A tryptophan on a strand flanks a broad patch of phenylalanines and tyrosines on the target, a DUF596 domain-containing protein from Pseudomonadota. The binder is a helical miniprotein of 67 residues.

Target sequence: MDDEYLSEFGDTHDFEFKKNFFFDFIRYALENGYFKLGKNDCFLTGSIDEQLKLWKTAFPSHEKALLTDDGFFYIWFFLEECPAGFVWLFPQDDGSIYEHWT

Starting binder: QFLLLKLLKSKEDKRLLERIEEAIEEFLENYKKNSPNYSGEPEKIKEAIEWIIMHSIKDLLKKKLKQ

The two are predicted to dock like this:
């Protein structure tokens, strides 16, 4: 199955769409209590907008920068450059919250 | 996604996947209602969801890669 070659502007549009979708999800999940953002046993601080700005600043400007050199794996999410992981929140029956750190 | 399910063996891992799916499904329902152009990009939405899932379980993926 051939991907039609998109112009430089079309490829940039596709990446920006996926990035916007990804960050819209993160905002939704933060606002609705599905997770917090954290790394190295430390939660990010600040407002949701400030935390998202930190993430967006660190996020690569083009899709190739997310990938291994051979283009088969999205390695960036595993690197130190990635500023935060999702800390998934599970309400417990006793009212406590279990935190799953990624 | 099917490969990722094969990496998840414990009851706690399955609970995590269920929570992730719940969040994604709720988000998608809300996104479709509030984004009149959402239907134009189904392949890109799937790709972005793969980023979400991979990032959500990256600790579990690291364990499997070490094996």
């Amino acid at each position: 199955m051939d991907d039609e070659y998109l112009s430089e502007f079309g490829d940039t549009h596709d990446f920006e769409f996926k990035k916007n979708f990804f960050f819209d999800f993160i905002r939704y999940a933060l606002e609705n209590g599905y997770f917090k953002l954290g790394k190295n046993d430390c939660f990010l601080t600040g407002s949701i907008d400030e935390q998202l700005k930190l993430w967006k600043t660190a996020f690569p400007s083009h899709e190739k920068a997310l990938l291994t050199d051979d283009g088969f794996f999205y390695i960036w999410f595993f690197l130190e450059e990635c500023p935060a992981g999702f800390v998934w929140l599970f309400p417990q029956d006793d009212g406590s919250i279990y935190e799953h750190w990624t | 996604q099917f490969l990722l399910l094969k990496l998840l063996k414990s009851k706690e891992d399955k609970r995590l996947l269920e929570r992730i799916e719940e969040a994604i499904e709720e988000f998608l329902e809300n996104y479709k209602k509030n984004s009149p152009n959402y239907s134009g990009e189904p392949e890109k939405i799937k790709e972005a969801i793969e980023w979400i899932i991979m990032h959500s379980i990256k600790d579990l993926l690291k364990k499997k890669l070490k094996q």

That tryptophan, target W88, meets the binder's second helix, while the third helix reaches target F22, F77 and F78. All structures and binding outcomes here are computer predictions, not measurements. Each variant makes substitutions in the template, the best binder so far.

What does I49V do in the third helix? The modelled interface is essentially unchanged. Binder I49 rests against target F21, which the shorter valine only grazes, so this contact seems to matter little. The template stays.

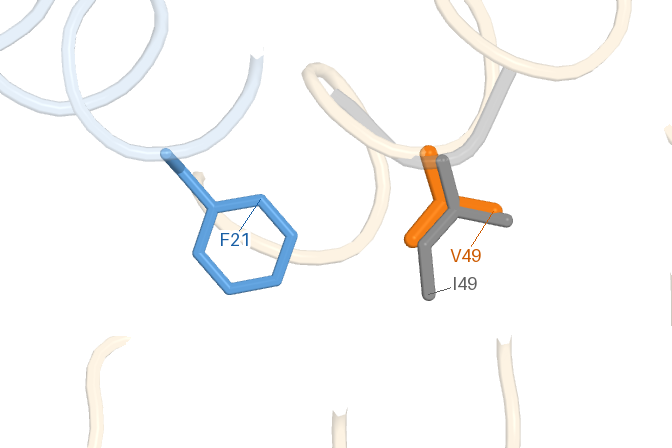
I49V beside target F21, with the old side chain in gray, the new one in orange and the target in blue. These views use one predicted model apiece and draw its polar contacts as dashes; the text follows the consensus of the predictions, so the two can differ.

How does K44L, near the start of that helix, fare? It is computed to be neutral and is not kept. Leucine gives up the lysine's salt bridge to target D14 but still lies against target D14, F17 and K18. Binder E41 also ceases to sit near the like charge of D14, which may offset the loss.

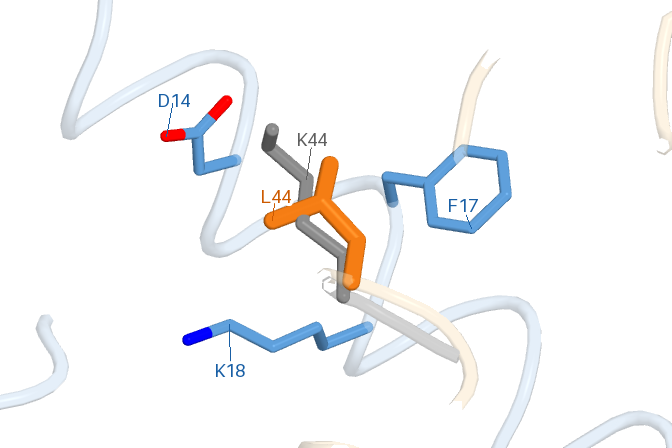
K44L with target D14, F17 and K18.

What follows from L17A in the second helix? It is predicted to improve binding and becomes the template. Neither leucine nor alanine makes steady contact with the target, and elsewhere binder N30 loses touch with target Y28. The contacts do not explain the gain.

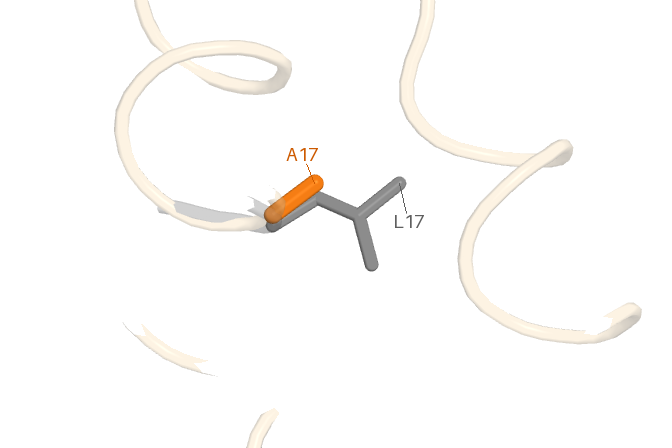
L17A, with no target residue near enough to be drawn.

What is the effect of W51I in the third helix? The modelled interface deteriorates, and the template stands. The binder's tryptophan spans a largely hydrophobic pocket of target F15, K18, F22, F59, L66, Y74 and F77. Isoleucine reaches only F22, Y74 and F77, which probably leaves the pocket underfilled in this template.

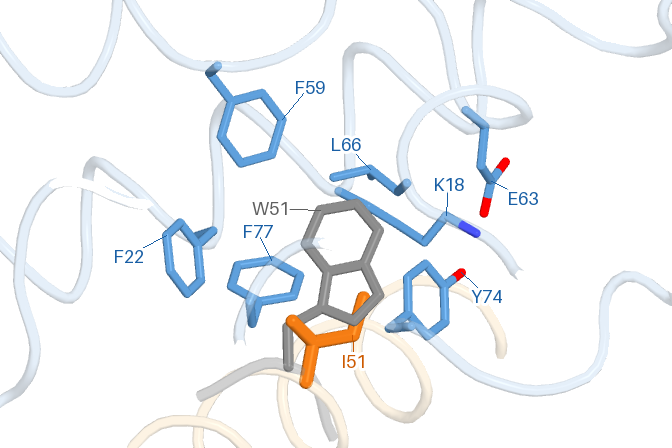
W51I among target K18, F22, F59, L66, Y74 and F77.

How does R19Y/A23P compare in the second helix? It underperforms in silico and is dropped. Binder R19 lies against target Y34, W88 and F90 and hydrogen-bonds to the backbone of target L89, whereas tyrosine retains only F90. Proline at 23 loses target F25 and, lacking a backbone NH, may strain the helix. Either substitution could be responsible.

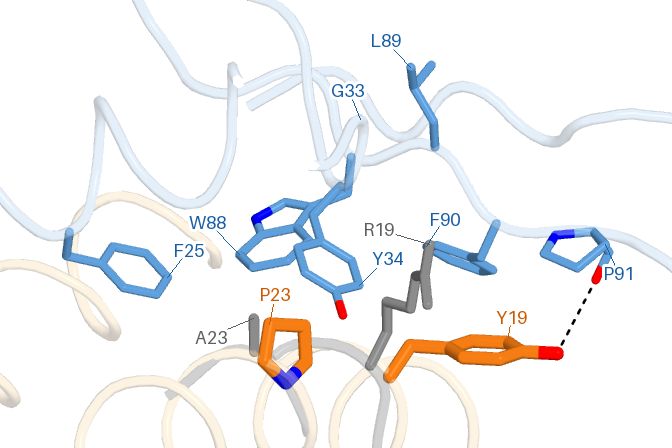
R19Y/A23P with target F25, Y34, W88, L89 and F90.

What happens with E26W/W51M, one substitution in each contacting helix? The pair is computed to be unfavorable and is set aside. Tryptophan at 26 touches target Y28 but loses the glutamate's hydrogen bonds to target Y28 and Y34. Methionine at 51, like isoleucine, reaches only target F22, Y74 and F77. An emptier pocket is a plausible cause, though the two effects are not separated.

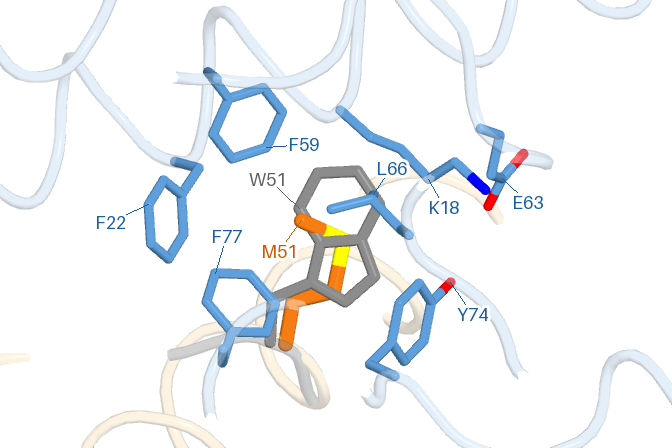
W51M among target K18, F22, F59, L66, Y74 and F77.

Does R15K/K44L alter the prediction? It performs about as well as the template, which stays. Lysine at 15 keeps the positive charge but only brushes target F90, where the arginine rested. Leucine at 44 again trades the salt bridge to target D14 for simple packing.

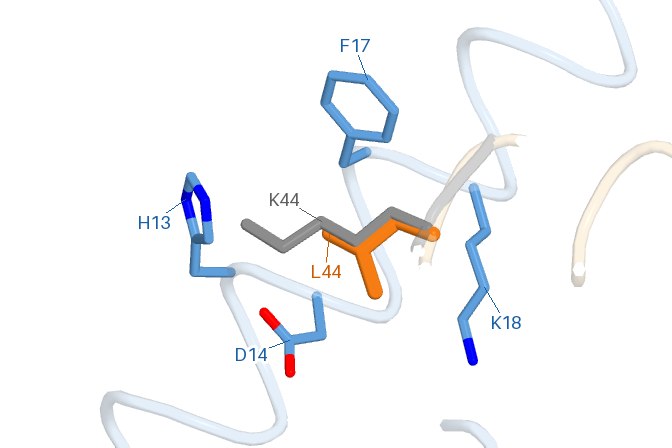
K44L beside target H13, D14, F17 and K18.

What comes of R19P/F27L in the second helix? It is predicted to impair binding severely and is discarded. Proline at 19 loses target Y34, W88 and the hydrogen bond to target L89. Binder F27 lies against target F21, D24, F25 and Y28, but leucine leaves F21 and D24 for A29, Y34 and W88 as the binder shifts. A disturbed helix and a missing ring could both contribute.

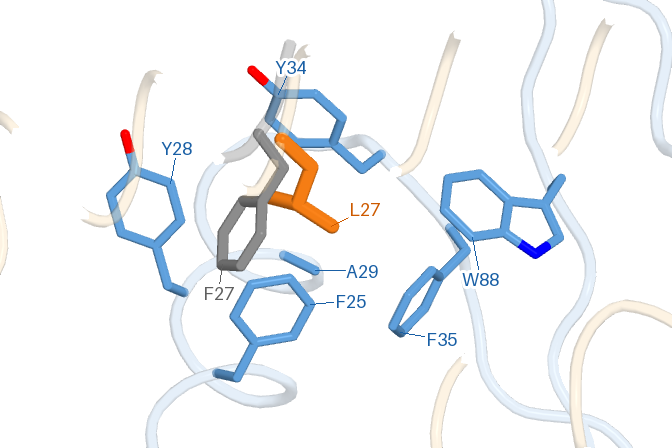
F27L near target F25, Y28, A29, Y34 and W88, with the old binder laid onto the new pose.

How does H55V/S56G in the third helix perform? The modelled interface improves, and the pair joins L17A in the template. Binder H55 touched target W55, F77, G85 and F86 and hydrogen-bonded to the backbone of target A84. Valine sits against target F22, F77 and F86, and its backbone bonds to target T102.

Glycine at 56 replaces serine's packing on target W88 with a hydrogen bond from its own backbone, and binder D59 gains a backbone-to-backbone bond with T102. Smaller side chains may let the main chain approach more closely, but this variant alone cannot apportion the credit.

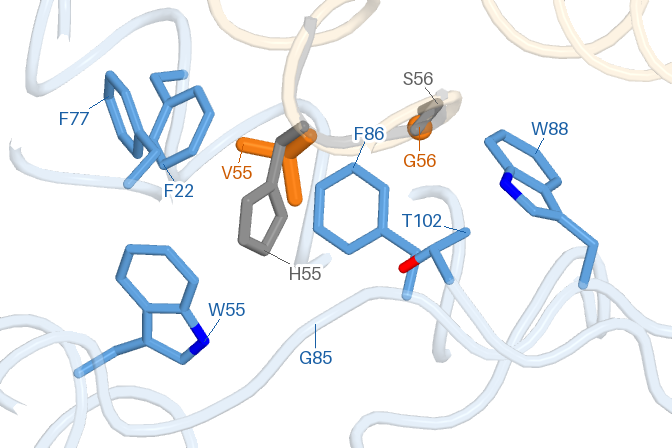
H55V/S56G with target F22, W55, F77, F86, W88 and T102.

What does R15E/K44L do? Predicted binding hardly moves, so the template is retained. Glutamate reverses the charge at 15 and makes only glancing contact with target F90, while leucine at 44 again lies against target D14, F17 and K18. Neither of the binder's positive charges here appears essential.

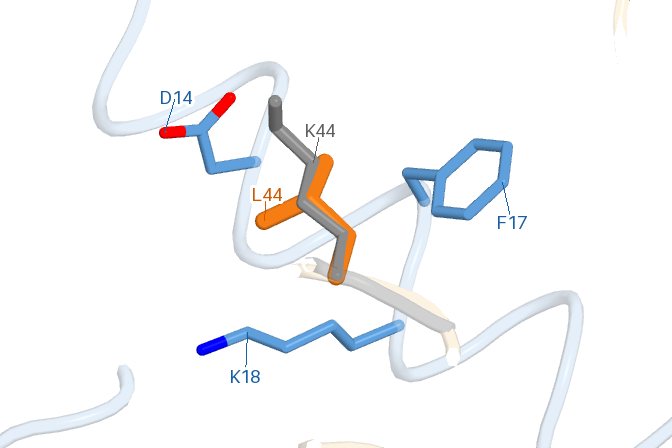
K44L against target D14, F17 and K18.

What is the result of W51I/V55I? It is computed to be about level with the template and is not adopted. Isoleucine at 51 touches only target Y74 and F77. Isoleucine at 55 keeps the valine's packing but not its bond to target T102. W51I was unfavorable earlier, so its cost seems to depend on its neighbors, here I55 and G56. The contacts show no clear compensation.

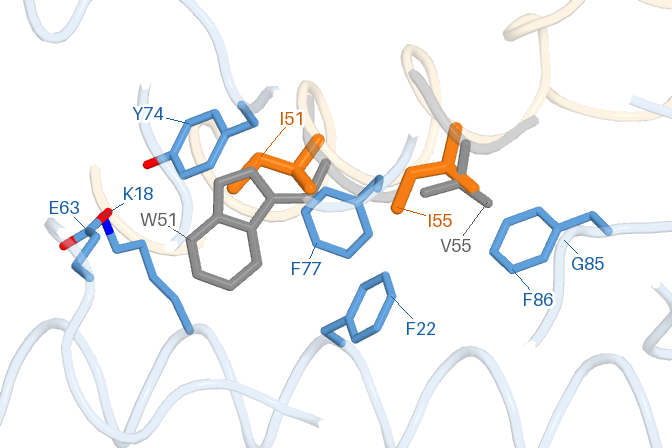
W51I/V55I with target K18, F22, Y74, F77, G85 and F86.

How does K58H, further along the third helix, compare? The modelled interface deteriorates sharply, and the lysine stays. Both residues lie against target F78 and T102, but only lysine hydrogen-bonds to the backbone of target F77. Its long, charged side chain probably suits a carbonyl that the shorter histidine cannot reach.

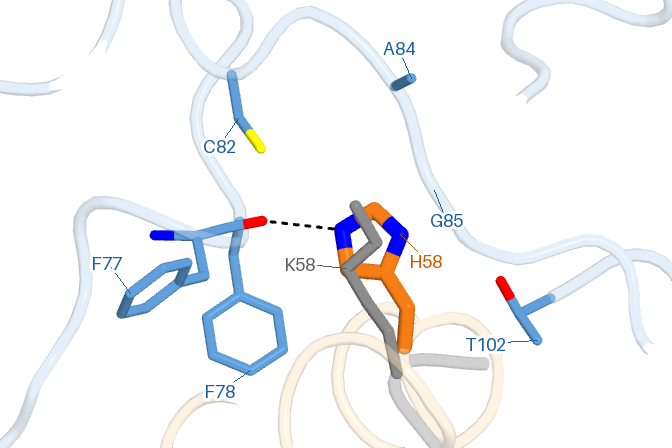
K58H with target F77, F78, A84 and T102.

What happens with F27M/K44Q? It underperforms badly in silico and is dropped. Methionine at 27 touches the same target residues as phenylalanine, and glutamine at 44 replaces the salt bridge to target D14 with a hydrogen bond. Since K44L was tolerated, suspicion falls on position 27, where a flexible chain may fit the aromatic surface less well than a flat ring. Neither substitution is tested alone.

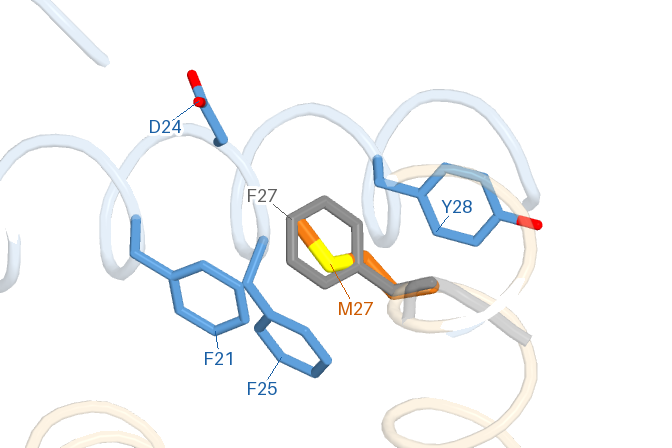
F27M against target F21, D24, F25 and Y28.

How does I24F/F27Y fare in the second helix? The pair is computed to be strongly unfavorable, leaving the template in place. Phenylalanine at 24 still meets target F25, and tyrosine at 27 keeps all the former partners, so the contacts do not account for the drop. Added bulk at 24 or the hydroxyl at 27 might disturb a close fit.

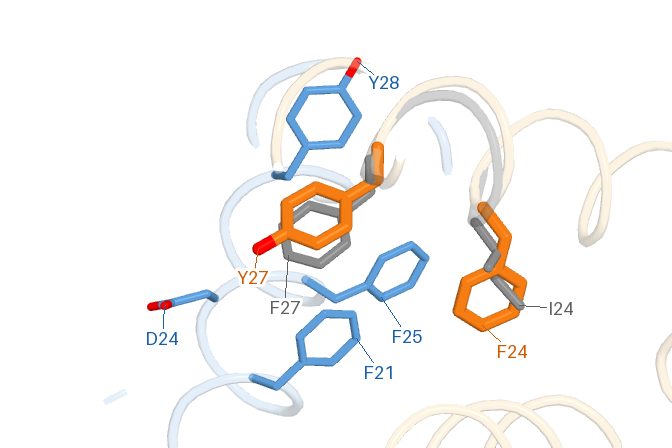
I24F/F27Y with target F21, D24, F25 and Y28.

What does the reversion V55H do? Predicted binding is about the same, and valine stays. Histidine recovers its earlier contacts, including the bond to target A84, while the backbone bonds from binder positions 55 and 59 to target T102 disappear. Because G56 is still present, this suggests that S56G supplied most of the earlier pair's gain.

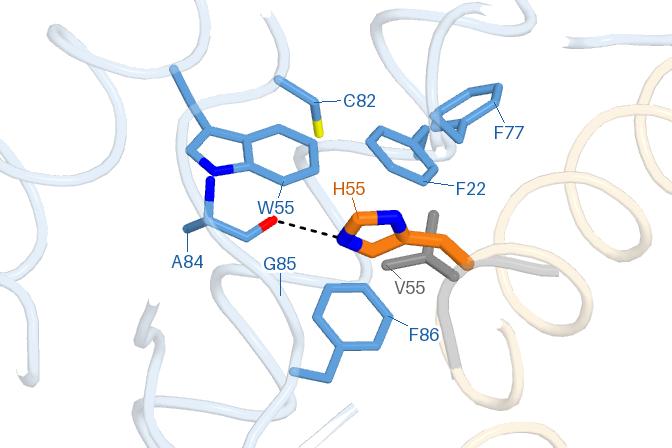
V55H with target F22, W55, F77, A84, G85 and F86.

What follows from L16W/V55M? It is predicted to impair binding and is not carried forward. Tryptophan at 16 meets target W88, F90 and H100, just as leucine does. Methionine at 55 keeps the valine's partners and adds target W55, C82 and G85. More contacts need not mean a better fit, and crowding at either position is possible.

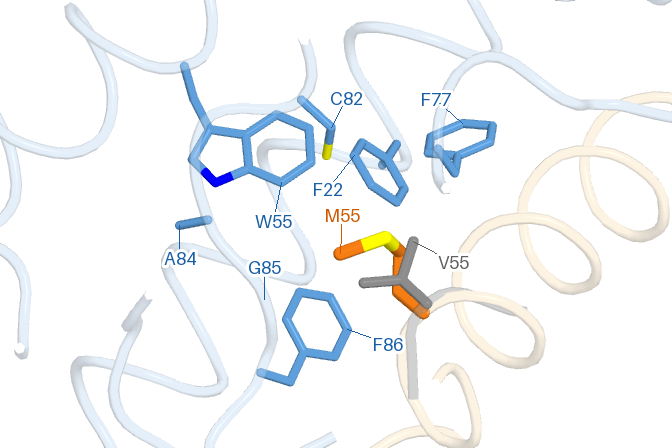
V55M among target F22, W55, F77, C82, G85 and F86.

How does F27I perform on its own? It underperforms in silico, so phenylalanine stays. Like leucine before it, isoleucine leaves target F21 and D24 for A29, Y34 and W88, and binder L16 and R19 lose contacts too. This lone substitution suggests that the phenyl ring helps seat the whole second helix.

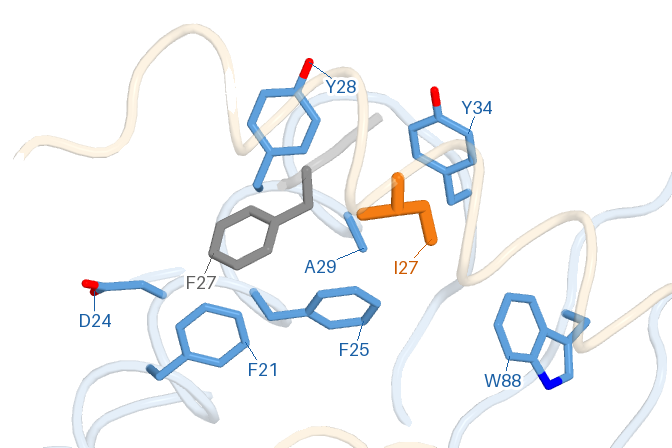
F27I with target F21, D24, F25, Y28, A29, Y34 and W88.

What is the effect of the charge reversal E26K? The modelled interface holds steady, and the template is unchanged. Lysine lies against target Y28 without the glutamate's hydrogen bonds to target Y28 and Y34. Those bonds appear dispensable, which points toward W51M in the earlier E26W/W51M result, although tryptophan at 26 may have its own cost.

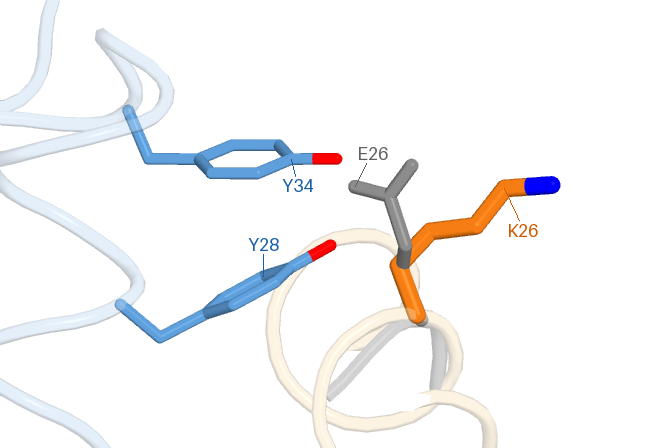
E26K beside target Y28 and Y34.

How does A23L/E26D compare? It is computed to be neutral and is not kept. Leucine at 23 extends the alanine's contacts with target F25 and Y34 to Y28, A29, F35 and W88, and aspartate at 26 preserves the hydrogen bonds to the tyrosines. Binder R19 loses its bond to target L89 and binder I52 leaves target F21, which may cancel any benefit.

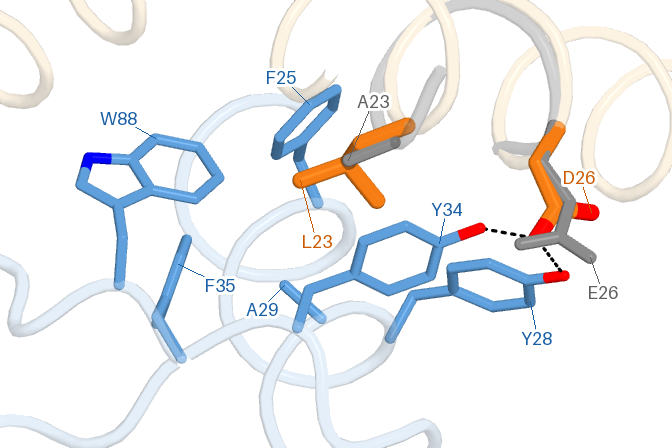
A23L/E26D with target F25, Y28, A29, Y34, F35 and W88.

The best design overall carries L17A/H55V/S56G. It outperforms the starting binder in silico, and its interface is predicted with confidence.

Final binder: QFLLLKLLKSKEDKRLAERIEEAIEEFLENYKKNSPNYSGEPEKIKEAIEWIIMVGIKDLLKKKLKQ

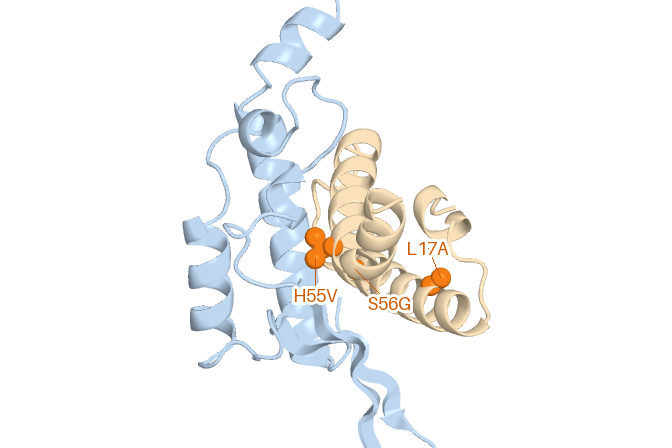
The final complex, with the target in pale blue, the binder in pale orange and the side chains that differ from the start as orange spheres.

For this target, the predictions favor broad hydrophobic coverage of the aromatic surface, supported by hydrogen bonds involving the backbone. On the binder, they favor phenylalanine at 27 against target F21, F25 and Y28, lysine at 58 reaching the backbone of target F77, and glycine at 56 beside target W88. Tryptophan is the safest filling for the pocket at binder position 51, although isoleucine is tolerated alongside I55 and G56. Valine or histidine serves at 55, and alanine is preferred to leucine at 17 for reasons the interface does not reveal.

Binder positions 15, 26, 44 and 49 accept some variation, and the charges at the first three seem to matter little. The predictions argue against replacing F27 or K58 and, on evidence from paired substitutions only, against replacing R19, putting proline in the second helix, or adding bulky rings at 16 and 24.